Q: What is the target?

A: It is a sigma-70 family RNA polymerase sigma factor from Actinomycetota, or possibly one domain of it. The site is a mostly helical surface with a short connecting loop.

Q: The target sequence is: MHTEEEIQRAAKLAEASDPSGVPMDDTTDLRAIAEAVDRVRAGEARIRELVVLARANGRSWGEIGIALGVSRQAARERFTEKVGT

The starting binder, an antibody Fv numbered sequentially along each chain, is: VH: EVQLQESGPSLVKPSQTLSLTCSVTGDSVSSSEWSWIRKFPGNKLEYMGYIDSDGDTFYHPSLKSRISITRDTSKNQYYLQLNSVTTEDTATYYCASPIFDVWGAGTTVTVSS VL: DIVLTQSPATLSVTPGDSVSLSCRASQSVSKLLHWYQQKSHESPRLLIKYADQRMSGIPSRFSGSGSGTDFTLSINSVETEDFGMYFCQQLYTELRTFGGGTKLEIK

In silico complex, binder last:
């Protein structure tokens, strides 16, 4: 703790922290990162579901590539099993 | 109205190549993906593979070394070639539309000496 | 590979009975499962697409349900024209696997 602002922040966290009296690290920035990662993973899962449905509807890998902004080959490689294709 | 019709030999000798044609009317063979399926004696269906609008193919892994699916867009046809056949390839062969809502009538191929 | 297990293998019923046919997938296929009827000397006929969407021209006595791994085709009040083979197919993977079939036959 270096500045007066850091000292006051630490004291405020101690007032709201666990009963041991040890100041707790403010993990707001780390939790925000984790939440953003979760949103990306959910978005990727949704894209996969929609791609699989588009294939079942008869859409080519070229058409799916256009929707994804990638090449035909990149779309197919991303969404098919490498060994069991 | 989309229609599919299989054609080719009804009898093929072991070790020979089985060649079938699917003629498509009412839709373009180059516009989507088209499939081959076969039914063995005993009512077992097997998905064999497809050719898609980009000309890319997918093949059943057990057939990969000896199957070929091709097309001729000018004739609006696609083809199945199965090399080195055995009696285990005796089946009724079907072609099918992209979402499997239209099937050909099927052609029975017997592999026998 | 995704394995589809249909049960029972044979179902013997009297016209007018209501029946359910089971299809179970070895892993989730979402709702990407089709049901087919195949009568003797005919090609397969698509009855139900995407687990529960009845195709045009299919009688309302046919219905489908399920998602993930467990799927059911129901026939309310079987008619004599309904006897034959029934297959499920998954479209979740590029190898569009079929089930082993259920034979619906007259008791």
């Amino acid at each position: 703790m270096h500045t007066e602002e850091e000292i006051q922040r630490a004291a405020k966290l101690a007032e709201a922290s666990d009963p041991s009296g040890v100041p707790m690290d403010d993990t707001t920035d780390l939790r925000a990162i984790a939440e953003a990662v979760d949103r990306v993973r959910a978005g990727e899962a949704r894209i996969r579901e929609l791609v699989v449905l588009a294939r079942a509807n008869g859409r080519s890998w070229g058409e799916i590539g256009i929707a994804l902004g990638v090449s035909r080959q990149a779309a197919r490689e991303r969404f098919t099993e490498k060994v069991g294709t | 109205e989309v229609q599919l019709q299989e054609s080719g030999p009804s009898l093929v000798k072991p070790s020979q190549t089985l060649s079938l044609t699917c003629s498509v009317t009412g839709d373009s063979v180059s516009s989507s993906e088209w499939s081959w399926i076969r039914k063995f004696p005993g009512n077992k269906l097997e998905y064999m593979g497809y050719i898609d609008s980009d000309g890319d193919t997918f093949y059943h892994p057990s057939l990969k070394s000896r199957i070929s699916i091709t097309r001729d867009t000018s004739k609006n046809q696609y083809y199945l070639q199965l090399n080195s056949v055995t009696t285990e390839d005796t089946a009724t062969y079907y072609c099918a539309s992209p979402i499997f809502d239209v099937w050909g009538a099927g052609t029975t191929v017997t592999v026998s000496s | 590979d995704i394995v589809l297990t249909q049960s029972p293998a044979t179902l013997s019923v009297t016209p007018g009975d209501s029946v359910s046919l089971s299809c179970r997938a070895s892993q989730s296929v979402s709702k990407l499962l089709h049901w087919y009827q195949q009568k003797s000397h005919e090609s397969p006929r698509l009855l139900i697409k995407y687990a529960d969407q009845r195709m045009s021209g299919i009688p309302s006595r046919f219905s489908g349900s399920g998602s993930g791994t467990d799927f059911t085709l129901s026939i309310n009040s079987v008619e004599t024209e309904d006897f034959g083979m029934y297959f499920c197919q998954q479209l979740y993977t590029e190898l569009r696997t079929f089930g082993g079939g259920t034979k619906l036959e007259i008791k």

How do they meet?

A: All structures and binding effects here come from prediction rather than measurement. Heavy-chain E33 and light-chain E94 form salt bridges with target R55, and heavy-chain D56 forms one with target R72. Light-chain L32, Y50, L91 and Y92 cover a hydrophobic patch made of target V52, L53 and A56.

Q: The first candidate combines heavy-chain W34R/F58Y with light-chain Y92M. Is the effect on affinity positive, negative, or null?

A: Null, as predicted, so the start remains the running best. Heavy-chain position 34 has no lasting target contact either way, and position 58 merely brushes target V83 instead of R76. Light-chain M92 only grazes target V52, where tyrosine rests firmly, and light-chain L32 loses target A56.

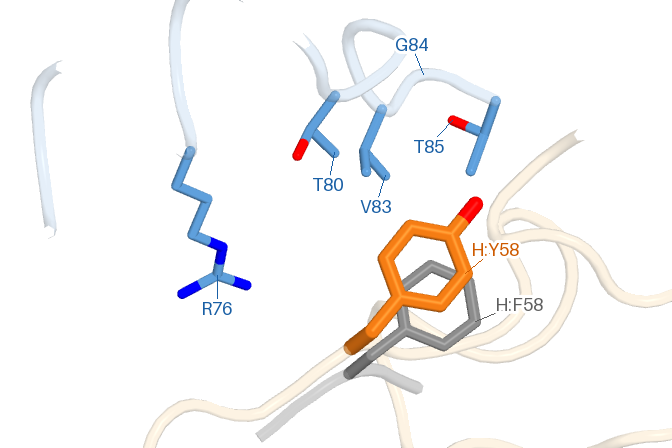
Heavy-chain F58Y is shown with the old side chain gray, the new one orange, and target residues including R76, T80 and V83 blue. Here and below, any dashes link polar atoms that lie close in one sampled model; the text counts only contacts that most of the models share.

Q: Would the light-chain L32F/L91V variant outcompete the running best for the target?

A: Yes, it is predicted to, and both mutations carry forward. F32 keeps target V52 and L53 and trades A56 for E49, while V91 still sits against A56. Light-chain S30 gains a hydrogen bond to E49, and light-chain Y50 loses one to the A56 backbone. The broad ring may cover the helix better, but this pair does not separate the two contributions.

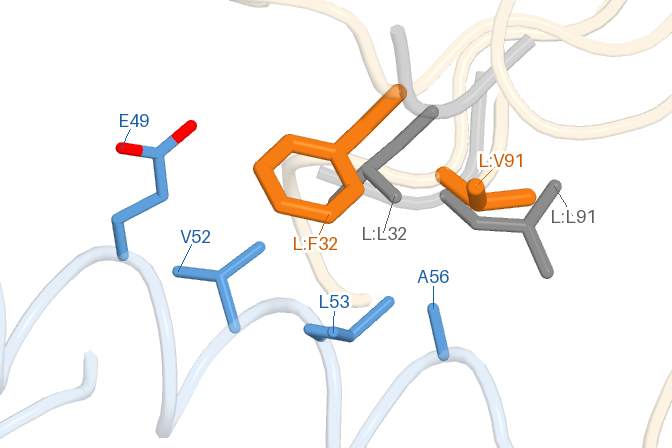
Light-chain L32F/L91V is shown with target E49, V52, L53 and A56.

Q: Is the light-chain F32H version a better binder than the running best?

A: No, it is predicted to be far poorer and is dropped. Phenylalanine lies against target E49, V52 and L53, whereas the histidine variant cannot be placed reliably. A smaller, polar ring probably suits this largely hydrophobic patch badly.

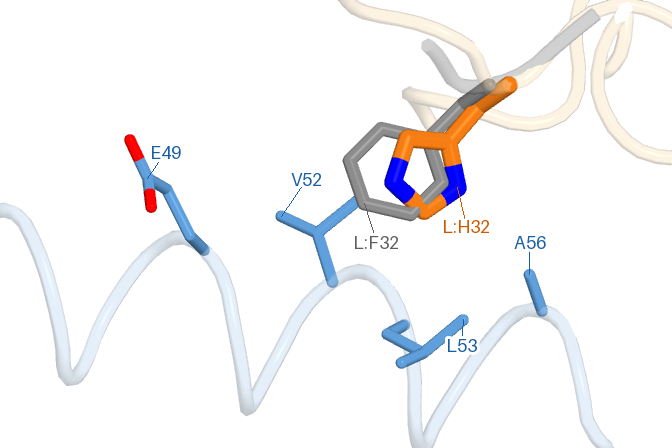
Light-chain F32H is shown with target E49, V52, L53 and A56.

Q: Is the effect of heavy-chain P98A on affinity positive, negative, or null?

A: Positive in the prediction, making this the running best. Proline skims target A56, N57 and G58, and alanine skims only A56 and G58, so contacts do not explain the gain. Removing proline's backbone constraint may let CDR-H3 settle more comfortably.

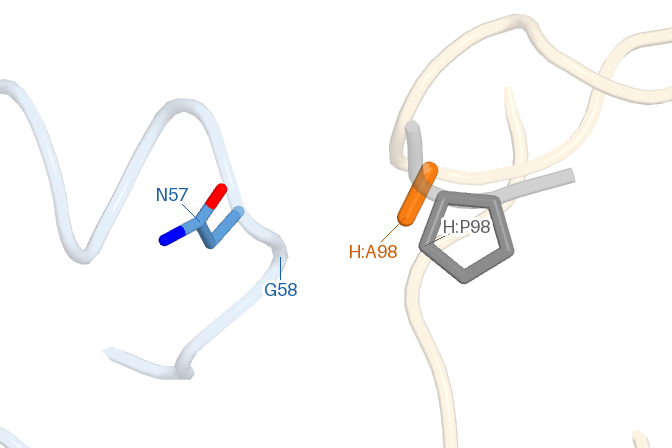
Heavy-chain P98A is shown with target N57 and G58.

Q: Would light-chain V29I outcompete the running best?

A: Plausibly not; they are modelled as evenly matched, so valine stays. Neither side chain at this CDR-L1 position steadily engages the target.

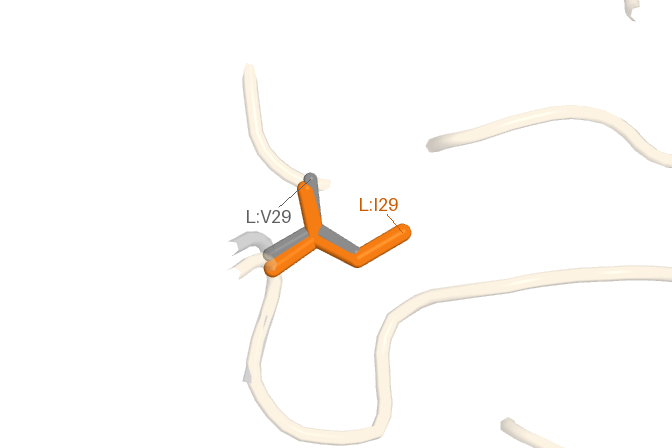
Light-chain V29I is shown with no target residue close enough to draw.

Q: Does heavy-chain Y50L/D54I with light-chain Y50E make a better binder?

A: No, predicted binding is far poorer, with no dependable placement, and the candidate is dropped. In the running best, heavy-chain Y50 hydrogen-bonds to target R55, and D54 to target S60 and the G62 backbone. Light-chain Y50 covers target L53 and A56 and hydrogen-bonds to N57. Putting hydrocarbon against polar groups and charge against a hydrophobic patch could both hurt.

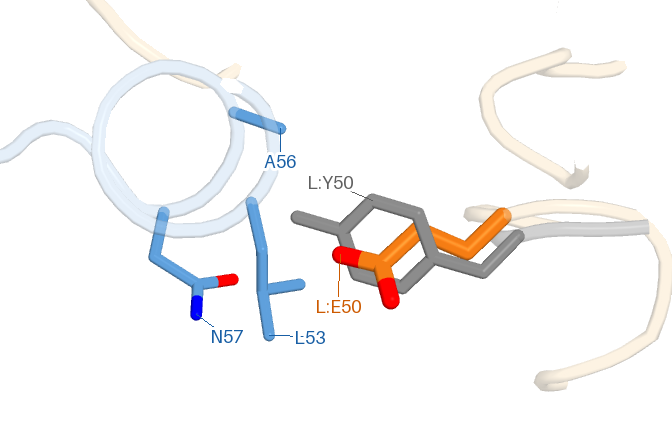
Light-chain Y50E is shown with target L53, A56 and N57.

Q: Is heavy-chain S32T positive, negative, or null for affinity?

A: The computed effect is null, and serine stays. It has no persistent target contact from CDR-H1, and threonine, larger by a methyl group, only just reaches target G58.

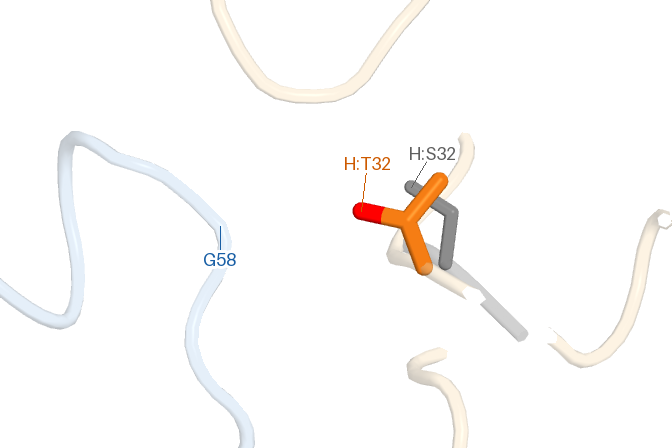
Heavy-chain S32T is shown with target G58.

Q: Would light-chain D52N beat the running best to the target?

A: Plausibly not; their predicted binding is similar, so aspartate stays. This removes a charge from CDR-L2, but neither residue keeps contact with the target.

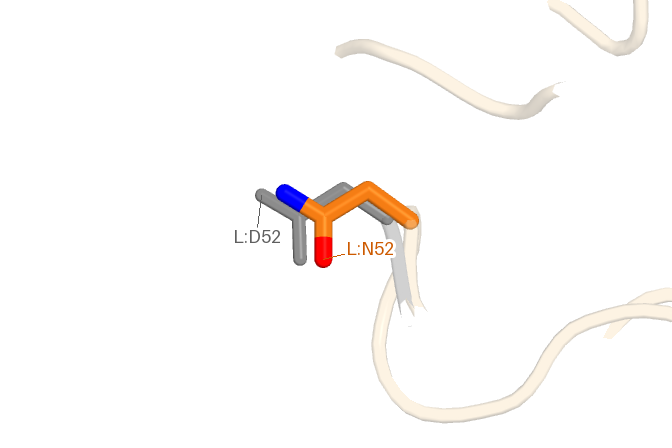
Light-chain D52N is shown with no target residue near enough to appear.

Q: Is heavy-chain A98T with light-chain F32I/E94L a better binder than the running best?

A: No, it is predicted to be much poorer and is discarded. Light-chain L94 lies against target W61 and T80 but gives up the R55 salt bridge. Light-chain I32 only skims the hydrophobic patch, light-chain S30 loses its bond to target E49, and heavy-chain D56 loses packing against target R72. Heavy-chain T98 sits more closely on target G58, but the added packing apparently cannot repay these losses.

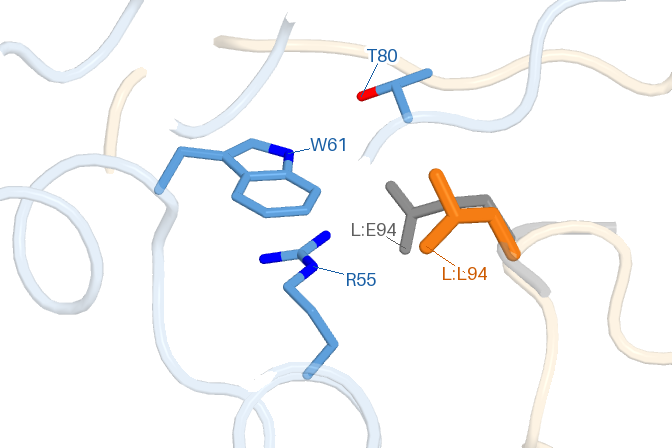
Light-chain E94L is shown with target R55, W61 and T80.

Q: Is the effect of heavy-chain E33K/Y50K/D54V positive, negative, or null?

A: Strongly negative for predicted affinity, so the running best stands. No trustworthy complex emerges. Lysines replace two partners of target R55, plausibly repelling it, while valine cannot reproduce D54's hydrogen bonds to target S60 and G62. The individual costs are unresolved.

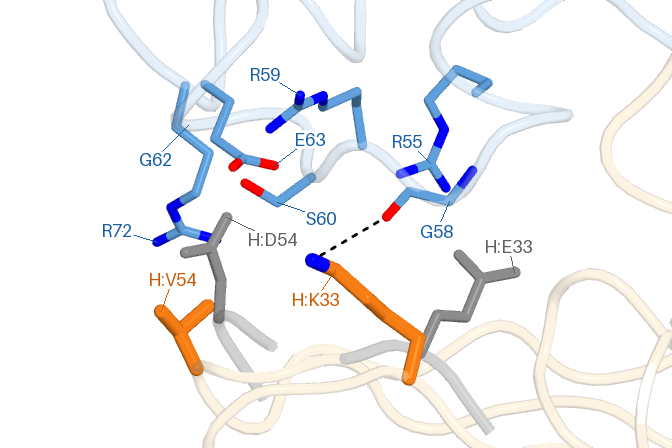
Heavy-chain E33K/D54V is shown with target residues including R55, S60, G62 and R72.

Q: Would light-chain V91Y outcompete the running best?

A: No, it is expected to lose by a wide margin, and valine stays. Valine, like the original leucine, fits against target A56, but the tyrosine variant finds no convincing binding arrangement. Its ring may be too bulky for this CDR-L3 position.

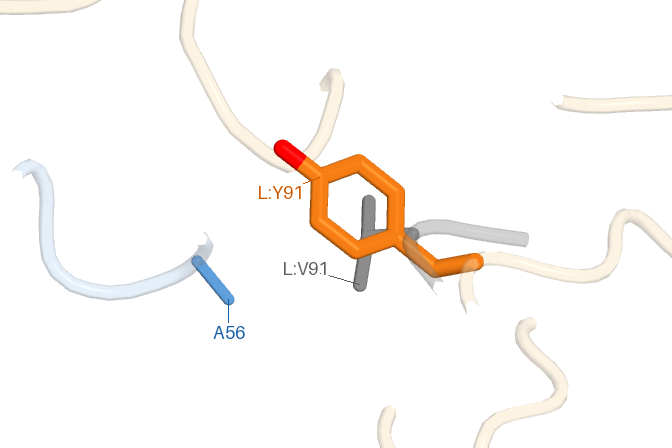
Light-chain V91Y is shown with target A56.

Q: Does heavy-chain D52W/I99S with light-chain Y50Q bind better than the running best?

A: No, it is predicted to bind far worse and is set aside. Its placement is too uncertain to read new contacts. Tryptophan may crowd target R55, S60 and W61, which heavy-chain D52 only brushes. The other mutations remove an isoleucine resting on target N57 and a ring covering L53 and A56, so any of them could contribute.

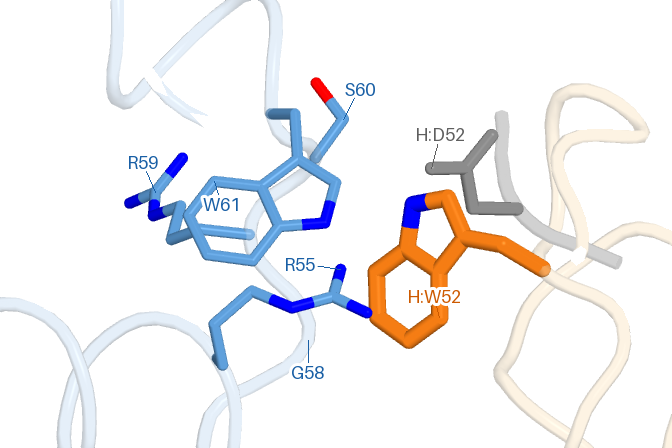
Heavy-chain D52W is shown with target residues including R55, S60 and W61.

Q: Is heavy-chain S32T/E33L/F100G positive, negative, or null for affinity?

A: Positive, by prediction, and all three mutations join the running best. Heavy-chain T32 gains a hydrogen bond to the target G58 backbone, and L33 rests against G58. The E33 salt bridge to target R55 disappears, but heavy-chain D52 now forms one, and light-chain R96 no longer holds its positive charge close to R55.

Heavy-chain D52 and D54 also settle against target S60, while D56 loses packing on target R72. Position 100 has no steady target contact before or after. The interface seems to reorganize around the target loop, though no single mutation can claim the gain, and S32T alone is neutral.

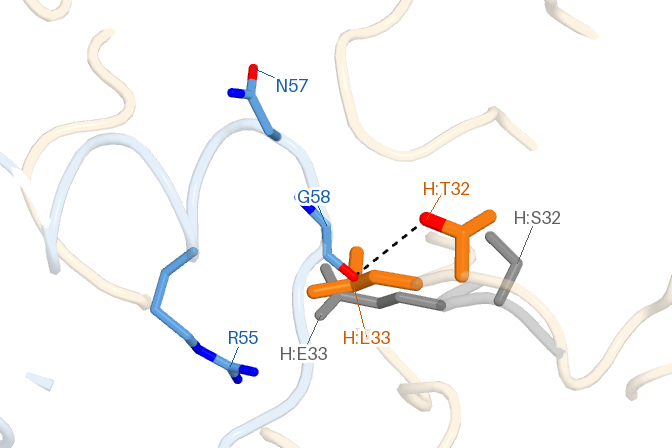
Heavy-chain S32T/E33L is shown with target R55, N57 and G58.

Q: Would heavy-chain I99T outcompete the running best?

A: Plausibly not; they are modelled as level, and isoleucine stays. Both branched side chains lie against target N57, suggesting that this contact tolerates a smaller, more polar residue.

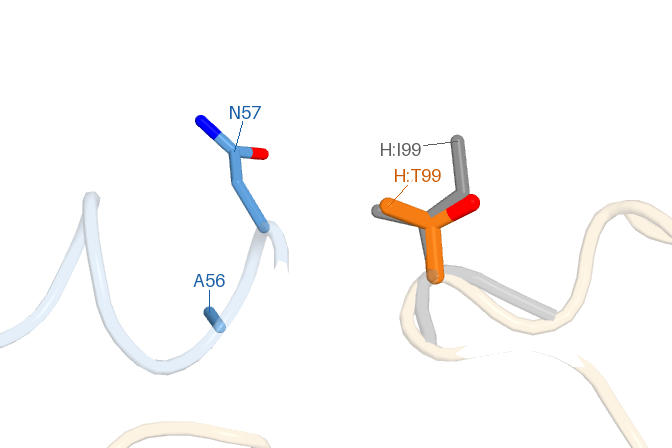
Heavy-chain I99T is shown with target A56 and N57.

Q: Is the heavy-chain F58Y/I99T version a better binder?

A: No, they are predicted to be on par, so neither mutation is kept. Neither ring at heavy-chain position 58 holds a target contact. T99 here only grazes target A56 and N57, a looser fit than isoleucine's, at no evident cost.

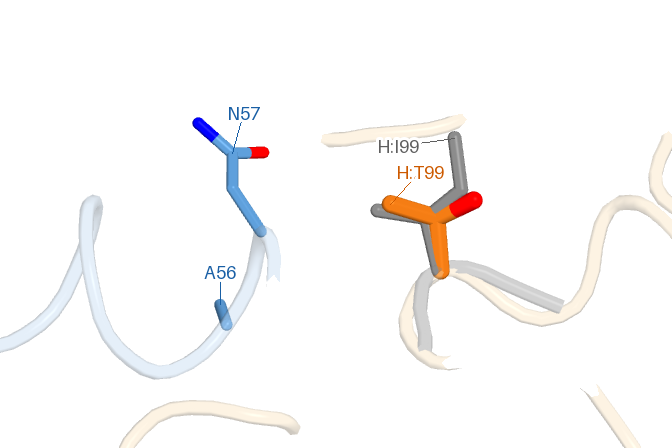
Heavy-chain I99T appears beside target A56 and N57.

Q: Is the effect of heavy-chain S53G positive, negative, or null?

A: Null for computed affinity, so serine stays. In the running best it lightly touches target S60 and E63, and glycine keeps only the S60 touch. Heavy-chain L33 gains a hydrogen bond to target G58, backbone to backbone, without a net benefit.

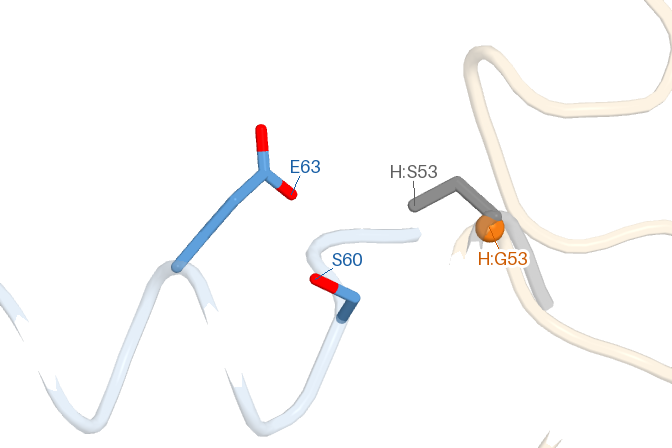
Heavy-chain S53G is shown with target S60 and E63.

Q: Would light-chain F32L/E94A outcompete the running best?

A: No, it is predicted to lose and is dropped. Leucine keeps target V52 and L53 but misses E49, and light-chain S30 loses its E49 bond. A94 swaps the salt bridge with target R55 for a backbone hydrogen bond to target E81. Heavy-chain D52 loses packing on target S60, and T57 its bond to target R76. New packing by light-chain Y50 and T93 apparently falls short of compensating.

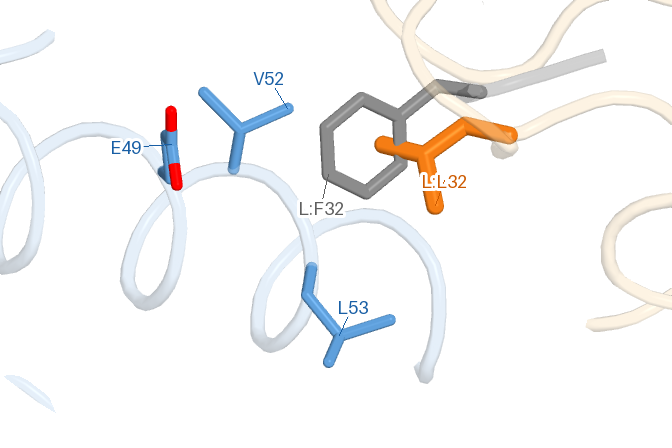
Light-chain F32L is shown with target E49, V52 and L53.

Q: Is heavy-chain S53G/F58Y a better binder than the running best?

A: No, predicted binding is on par, and the running best stands. Glycine again loses the faint contact with target E63, heavy-chain L33 gains its backbone bond to target G58, and heavy-chain position 58 remains unengaged.

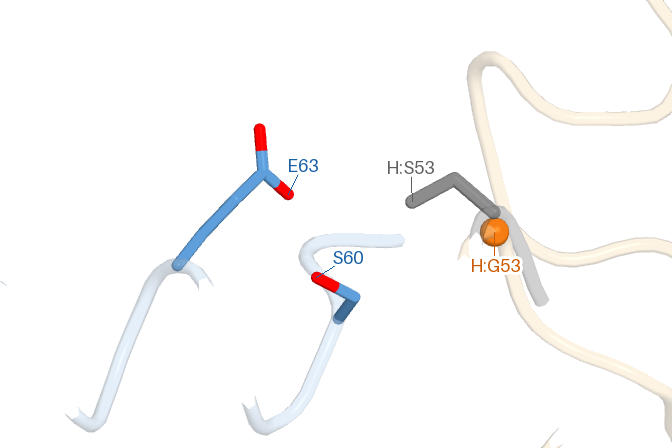
Heavy-chain S53G appears beside target S60 and E63.

Q: Which design is best overall?

A: It carries heavy-chain S32T/E33L/P98A/F100G and light-chain L32F/L91V. It is predicted to bind far better than the start, with a confidently modelled interface.

Its sequence is: VH: EVQLQESGPSLVKPSQTLSLTCSVTGDSVSSTLWSWIRKFPGNKLEYMGYIDSDGDTFYHPSLKSRISITRDTSKNQYYLQLNSVTTEDTATYYCASAIGDVWGAGTTVTVSS VL: DIVLTQSPATLSVTPGDSVSLSCRASQSVSKFLHWYQQKSHESPRLLIKYADQRMSGIPSRFSGSGSGTDFTLSINSVETEDFGMYFCQQVYTELRTFGGGTKLEIK

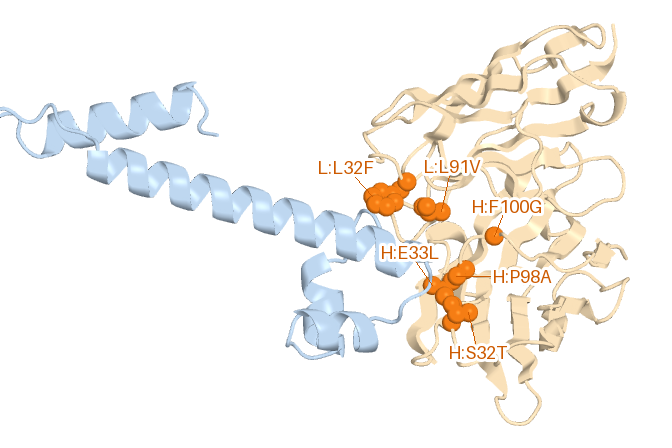
The whole final complex shows the target in pale blue, the binder in pale orange, and side chains differing from the start as orange spheres.

Q: What does this target want from a binder?

A: The predictions favor hydrophobic cover over target V52, L53 and A56: phenylalanine at light-chain 32, a compact aliphatic residue at 91, and tyrosine at 50, which also hydrogen-bonds to target N57. They favor acidic partners for the target's arginines, with heavy-chain D52 and light-chain E94 at R55, helped by heavy-chain Y50, and heavy-chain D54 and D56 at R72, the latter also reaching R76.

Near target G58, they favor heavy-chain alanine over proline at 98, and T32 and L33 in combination with G100. Heavy-chain positions 53, 58 and 99 tolerate the modest changes tried. They disfavor histidine at light-chain 32, tyrosine at light-chain 91, and combinations that remove light-chain Y50 or E94, make heavy-chain 54 hydrophobic, or place lysines beside target R55.